Client: What surface does my nanobody cover on this response regulator from Alphaproteobacteria?

Target: MTASILIVEDEMLVALEMESILEDEGYDVIGVAADLPGTLAYADRKIDLALVDLNLRDGLTGPQIGERLANEQKAGVLFVTANPRLLGDGISGTIGVLTKPTDKASLTSAVAFALRRLRGEAAEAPPTLRCFG

Starting binder: EVQLLESGGGEVQPGGSLRLSCAASGFTLSSYAMSWYRQAPGKQREWVSTITPLGTLYYAESVKGRFTISRDNAKNTLYLQMSSLRAEDTAVYYCAKIDYASRSSRSYSETYWGQGTLVTVKP

Predicted starting complex, target first:
């Protein structure tokens, strides 16, 4: 079963690059949202994992988006941001954070790790990912 | 052609109520996430509420418990019932259609806006 991934990112070129990398790895990128209401348009869809930036088209809504997706949609959440310190010790229910800029290897290893963690499988976090909890 | 026409705005006393309507044409309203936004003078437009195609309701914290989003699919109309209104709710309210991003176009979801309806809550 192919994992369904939502990208939450307001910079189009960044979002398209992430989408391309993930689709080349065989994941199903179900969409790209740029803000909180755009993310909620996917709330009726199955979301296995979301990649969420912190500063978006509607301001610093990424932490709230991640929390809602984790708690309401039961999705895995990885933050991908230039400002990881804004997350402090982490957001409840979320998996971790990658610091921008990120490359293909860092993104794909973090996604694979996150999906294994969500399945309850043992996995070693890649060095580029800061895990929460 | 997608068209959204808001109505029902006006002046109201603090603690009062209003119901806003958004008549939609050119698409089936229940097939899309539909939202209300508002913009006070000198401020950025802010999200207020969303209803999903399946009918799940979401609210901004500032309006939760006071505002109710709903729709009438037979009339292709979105509503916002506002109660316990406060001065800080004064704004132009916009209806919005959130389109689903097409994989083939590789673009963000588009947001289609109405012209807005003014709600003024007297001090």
């Amino acid at each position: 079963m192919t994992a369904s991934i939502l990208i939450v990112e307001d910079e189009m070129l960044v979002a398209l690059e992430m989408e391309s990398i993930l689709e080349d790895e065989g994941y199903d990128v179900i969409g790209v949202a740029a803000d909180l209401p755009g993310t909620l348009a996917y709330a009726d869809r199955k979301i296995d994992l979301a990649l969420v930036d912190l500063n978006l088209r509607d301001g610093l809504t990424g932490p709230q988006i991640g929390e809602r997706l984790a708690n309401e949609q039961k999705a895995g959440v990885l933050f991908v941001t230039a400002n990881p310190r804004l997350l402090g010790d982490g957001i409840s229910g979320t998996i971790g954070v990658l610091t921008k800029p990120t490359d293909k290897a860092s993104l794909t290893s973090a996604v694979a790790f996150a999906l294994r963690r969500l399945r309850g499988e043992a996995a070693e976090a890649p060095p580029t990912l800061r895990c929460f909890g | 052609e997608v068209q959204l026409l808001e109505s029902g705005g006006g002046e109201v006393q603090p603690g009062g109520s209003l119901r806003l309507s958004c008549a939609a044409s050119g698409f089936t309203l229940s097939s899309y996430a539909m939202s209300w936004y508002r913009q006070a003078p000198g401020k950025q437009r802010e999200w207020v509420s969303t209803i999903t195609p399946l009918g799940t309701l979401y609210y901004a914290e500032s309006v939760k418990g006071r505002f109710t989003i709903s729709r009438d699919n037979a009339k292709n109309t979105l509503y916002l019932q506002m109660s316990s209104l406060r001065a800080e709710d004064t704004a132009v309210y916009y209806c919005a259609k959130i389109d689903y991003a097409s994989r083939s176009s590789r673009s963000y979801s588009e947001t289609y806006w109405g012209q807005g309806t003014l709600v003024t809550v007297k001090p």

Consultant: It covers the target helix from Leu36 to Ala43 and its surroundings. Binder framework residues Tyr37 and Trp47 rest on that helix, CDR2 meets target Asp44 and Arg68, and CDR3 stretches toward target Met12 and Glu23. Numbering is sequential along each chain. All structures and outcomes here are computed, so they are plausible estimates rather than measurements.

Client: Would Tyr100Ile count as affinity maturation?

Consultant: Yes, predicted affinity rises sharply. This CDR3 position keeps touching target Tyr42 and trades Arg45 for Ala41, suggesting that a compact, branched hydrophobe fits the helix better. This mutant becomes the parent, the base for further substitutions.

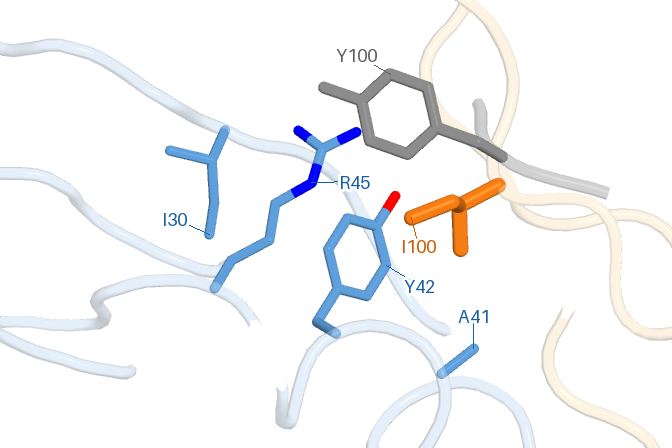
Tyr100Ile near target Ala41, Tyr42 and Arg45, with the old side chain gray, the new one orange and target residues blue. Dashes in these pictures mark polar contacts in a single prediction; the description keeps to bonds found in a majority of the models.

Client: Is Tyr58Met an upgrade?

Consultant: No, a large predicted downgrade. In CDR2, methionine still touches target Leu40 and Ala43 but loses the hydrogen bond to Gln73. Binder Trp47 and Thr50 lose helix contacts, although Thr56 gains a bond to target Asp44. A flexible chain may support this patch less well than a ring.

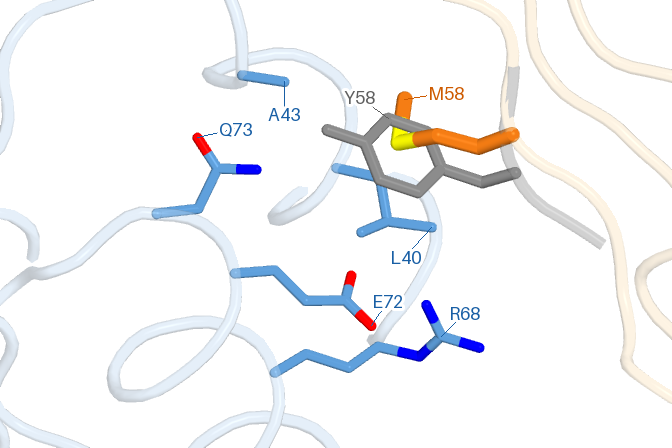
Tyr58Met beside target Leu40, Ala43 and Gln73.

Client: Quick check on Tyr58Phe + Tyr108Phe: gain, loss, or wash?

Consultant: A predicted gain, and the new parent. Phe58 retains target Leu40 and Ala43 without the Gln73 bond. In CDR3, Phe108 stays against target Met12 and Val32 but gives up hydrogen bonds to the backbone from Glu9 to Met12. Both hydroxyls seem dispensable, though neither substitution can be credited alone.

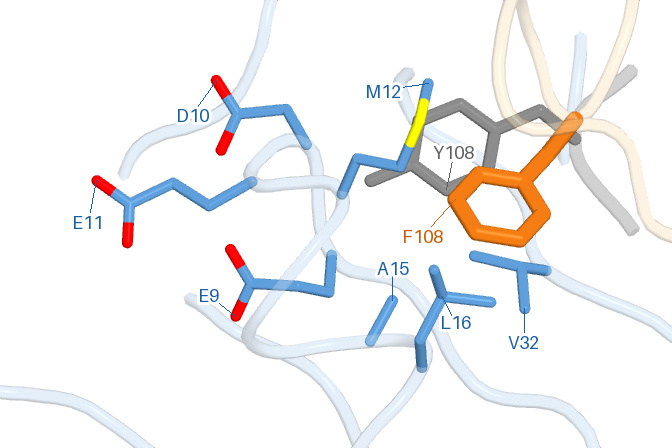
Tyr108Phe beside target Glu9 to Met12 and Val32.

Client: How's binding affected by Arg103Lys + Ser105Leu?

Consultant: Negatively, in the prediction. Lys103 keeps a salt bridge to target Glu23, swaps Glu19 for Asp28 and bonds to Val29's backbone. Leu105 finds no steady partner, and binder Ile98 loses target Pro37. Leaving a hydrophobe unpartnered could be part of the cost.

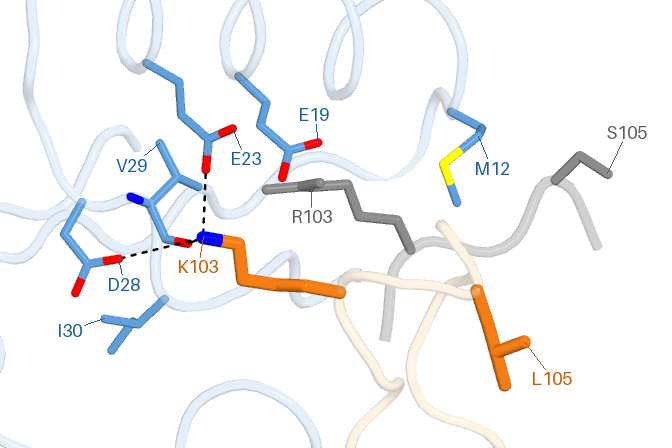
Arg103Lys + Ser105Leu with target Met12, Glu19, Glu23 and Asp28.

Client: In which direction does Ala101Gly push binding?

Consultant: Nowhere; predicted binding stays put, and so does the parent. Either residue only grazes target Tyr42, so the methyl probably matters little. Binder Arg106 gains a salt bridge to target Glu19, while binder Ile98 loses target Pro37.

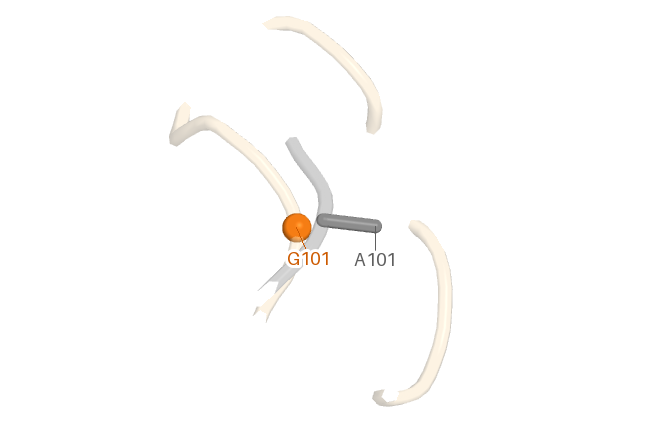
Ala101Gly, with no target residue close enough to draw.

Client: What would you expect from Phe58Leu + Arg106Leu?

Consultant: Expect much weaker binding. Leu58 hardly reaches target Leu40 and Ala43, and binder Trp47 loses target Pro37. Leu106 gains contact with target Leu16, so I suspect the missing ring, though the lost charge may also matter.

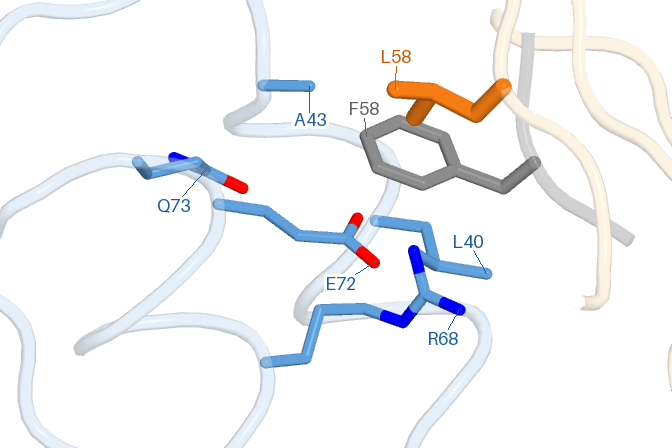
Phe58Leu facing target Leu40 and Ala43.

Client: Would Thr56Tyr + Ile98Val + Arg103Ile + Arg106Asn mature affinity?

Consultant: No, predicted affinity erodes badly. Tyr56 gains packing against target Ala43 and Asp44, but the shorter Val98 loses target Ala41, and Ile103 forfeits salt bridges to target Glu19 and Glu23. Asn106 only skims the surface. Removing positive charge beside an acidic patch plausibly contributes.

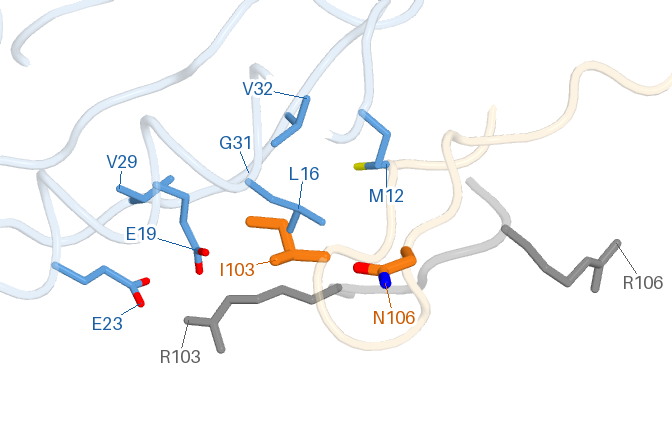
Arg103Ile + Arg106Asn near target Leu16, Glu19 and Glu23.

Client: Is Thr56Arg + Tyr59Phe + Ala101Gly + Ser104Arg an upgrade?

Consultant: Yes, a predicted upgrade, and all four enter the parent. Where Thr56 merely brushes target Asp44, the longer Arg56 hydrogen-bonds to the backbone of target Ala43. Phe59 keeps its backbone bond to target Arg68, Gly101 makes little contact and Arg104 nothing steady. The new bond is a possible cause, but it isn't isolated.

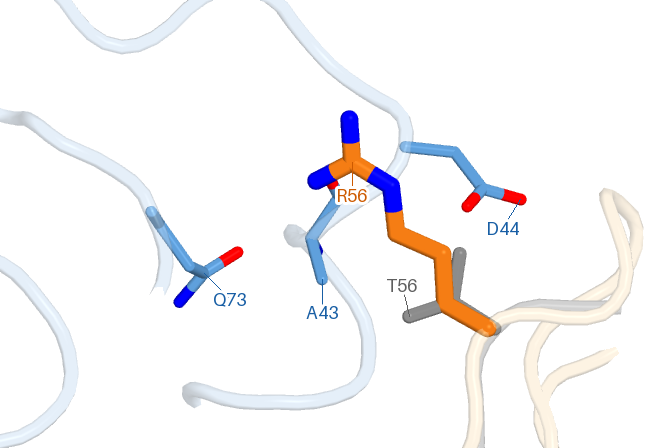
Thr56Arg beside target Ala43 and Asp44.

Client: Leu54Ala + Phe58Tyr + Ile100Tyr + Ser109Gly: gain, loss, or wash?

Consultant: A large predicted loss. Ala54 keeps target Asp44, Gly109 remains peripheral, and the tyrosines add hydrogen bonds to target Gln73 and Ala41. These contacts don't explain the drop, although both tyrosines reverse substitutions from improved mutants.

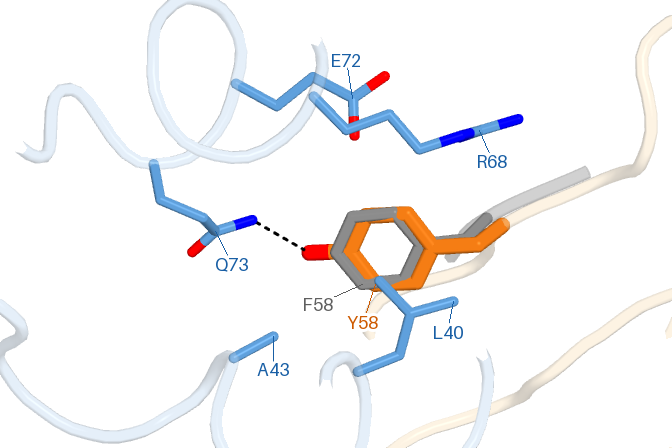
Phe58Tyr among target Leu40, Ala43, Glu72 and Gln73.

Client: How does binding respond to Arg56Phe + Arg103Lys?

Consultant: Negatively, as modelled. Phe56 lies against target Asp44, but its ring cannot replace the bond to Ala43. Lys103 keeps target Asp28 and adds Glu23 and Val29. Both mutants containing Lys103 fall behind, yet neither separates it from its companion.

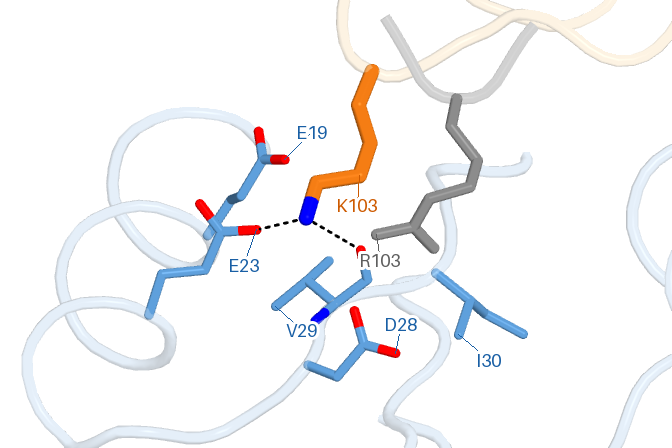
Arg103Lys near target Glu23, Asp28 and Val29, with the old binder laid onto the new pose.

Client: Which way does Phe59Leu + Arg106Ser + Phe108Tyr + Ser109Arg push binding?

Consultant: Downward, by prediction. Ser106 loses target Leu16, and Arg109 has no stable partner. Leu59 keeps its backbone bond, Tyr108 bonds to target Glu9, and binder Arg104 gains a salt bridge to target Glu23. The lost packing may outweigh these polar additions.

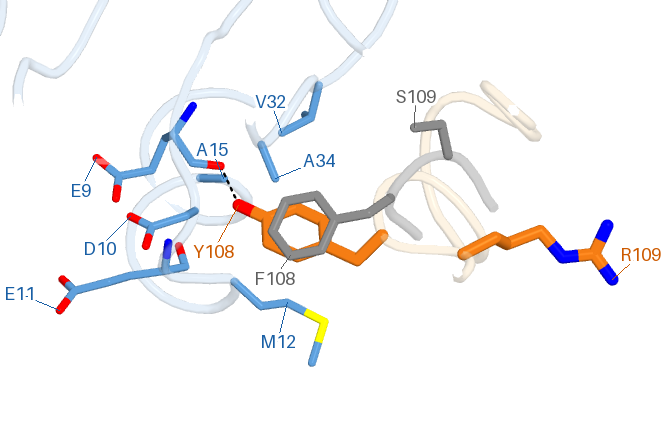
Phe108Tyr + Ser109Arg near target Glu9, Met12 and Val32.

Client: What should I expect with Ser35Leu + Ser109Tyr?

Consultant: Expect roughly unchanged binding. Both serines scarcely reach the target, whereas Leu35 in CDR1 meets target Pro37 and Tyr109 covers target Ala33, Gly38 and Tyr42. Binder Thr50 loses target Leu40, perhaps offsetting that. The parent stays.

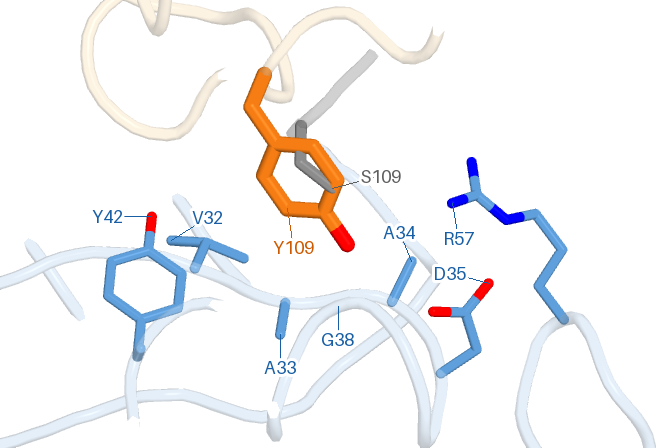
Ser109Tyr beside target Ala33, Gly38 and Tyr42.

Client: Would Thr50Asn + Arg56Lys be affinity-maturing?

Consultant: No, predicted affinity stays flat, so neither is kept. Asn50 exchanges packing against target Leu40 for a bond to Pro37's backbone. Lys56 preserves the bond to target Ala43, suggesting that another long, positive donor can serve there.

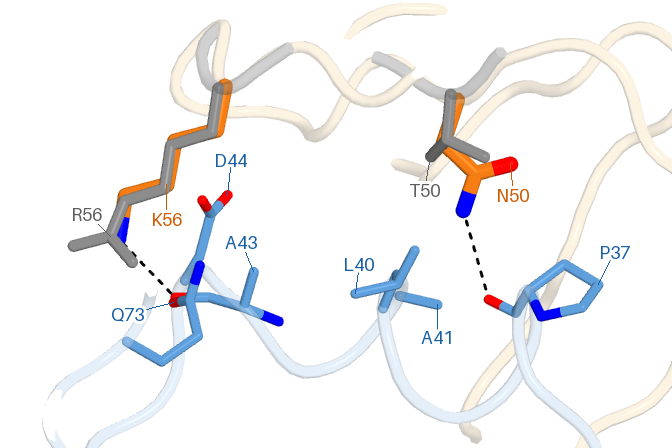
Thr50Asn + Arg56Lys with target Pro37, Leu40 and Ala43.

Client: Is Ile98Tyr an upgrade?

Consultant: No, a predicted downgrade. This CDR3 position keeps target Pro37 but loses Ala41, as it does with valine. Isoleucine seems to have the shape to span both.

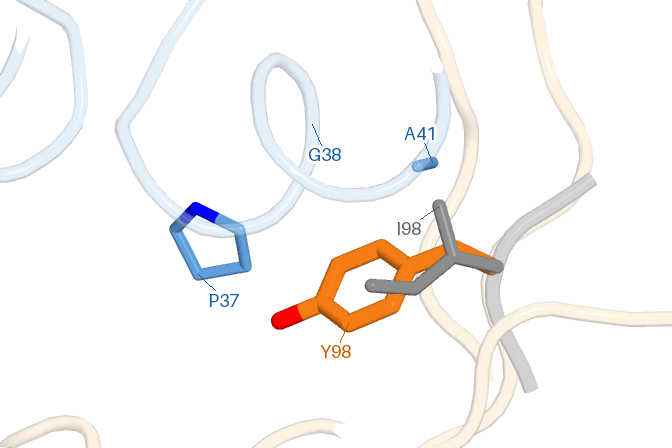
Ile98Tyr beside target Pro37, Gly38 and Ala41.

Client: Gain, loss, or wash for Thr50Arg + Arg56Gly + Phe58Met + Arg106Lys?

Consultant: A heavy predicted loss. No reliable binding arrangement emerges, so the new contacts are unknown. In the parent, these positions touch target Leu40, Ala43 and Leu16. Methionine at binder position 58 is a suspect, given its poor showing alone.

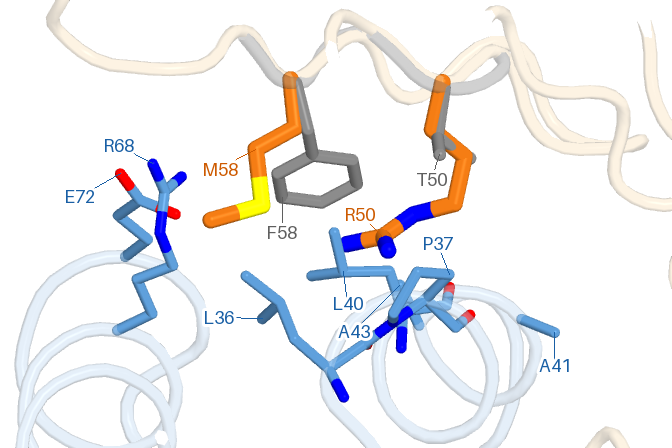
Phe58Met + Thr50Arg near target Leu40 and Ala43, with the mutant laid onto the parent's pose.

Client: How's binding affected by Leu54Ser + Phe108Tyr?

Consultant: It isn't, really, in the prediction, so the parent stays. Ser54 keeps its backbone bond to target Asp44 and replaces packing with another hydrogen bond. Tyr108 bonds to the target backbone from Glu9 to Met12, while binder Thr50 loses target Leu40. The new bonds may only repay the cost of displacing water.

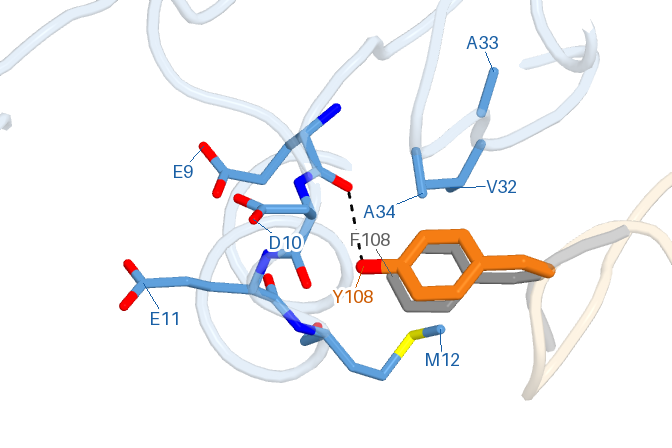
Phe108Tyr beside target Glu9 to Met12, Val32 and Ala34.

Client: In which direction does Ser35Phe + Pro53Arg + Arg56Tyr + Phe108Val push binding?

Consultant: Steeply downward, as computed. The mutant cannot be placed with confidence, so no single cause is clear. It removes the arginine that bonds to target Ala43 and the ring covering target Met12 and Val32, while adding bulk where the parent grazes target Pro37 and Asp44.

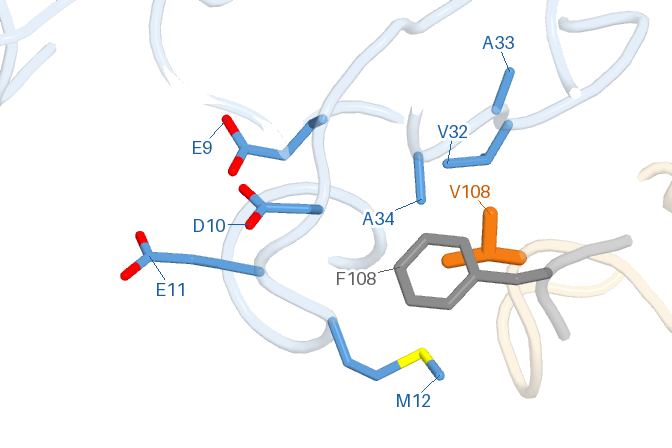
Phe108Val with target Asp10, Met12, Val32 and Ala34.

Client: Which design comes out best overall?

Consultant: The parent carrying Thr56Arg + Tyr58Phe + Tyr59Phe + Tyr100Ile + Ala101Gly + Ser104Arg + Tyr108Phe. It is predicted to bind far better than the start, with a confidently modelled interface.

Its sequence: EVQLLESGGGEVQPGGSLRLSCAASGFTLSSYAMSWYRQAPGKQREWVSTITPLGRLFFAESVKGRFTISRDNAKNTLYLQMSSLRAEDTAVYYCAKIDIGSRRSRSFSETYWGQGTLVTVKP

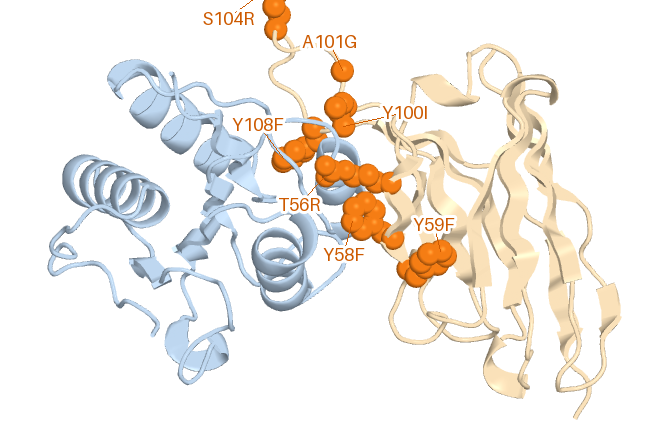
The final complex, with the target pale blue, the binder pale orange and side chains that differ from the start as orange spheres.

Client: So what does this target want from a binder?

Consultant: The predictions favor a close hydrophobic fit over target Pro37, Leu40, Ala41 and Tyr42, supplied by binder Tyr37, Trp47, Phe58, Ile98 and Ile100. Single substitutions support a ring at 58 and isoleucine over tyrosine at 98 and 100.

Less certainly, because the evidence comes from combinations, they favor an aromatic at binder 108 against target Met12 and Val32, arginine or lysine at binder 56 reaching target Ala43, binder Arg103 beside the acidic patch, and binder Arg106 near target Leu16. Binder positions 54 and 59 bond through their backbones, so those bonds survive side-chain changes.

Avoid replacing the rings at binder 58 and 108 with aliphatic chains or stripping positive charge from CDR3, and don't assume that extra hydrogen bonds will improve predicted binding.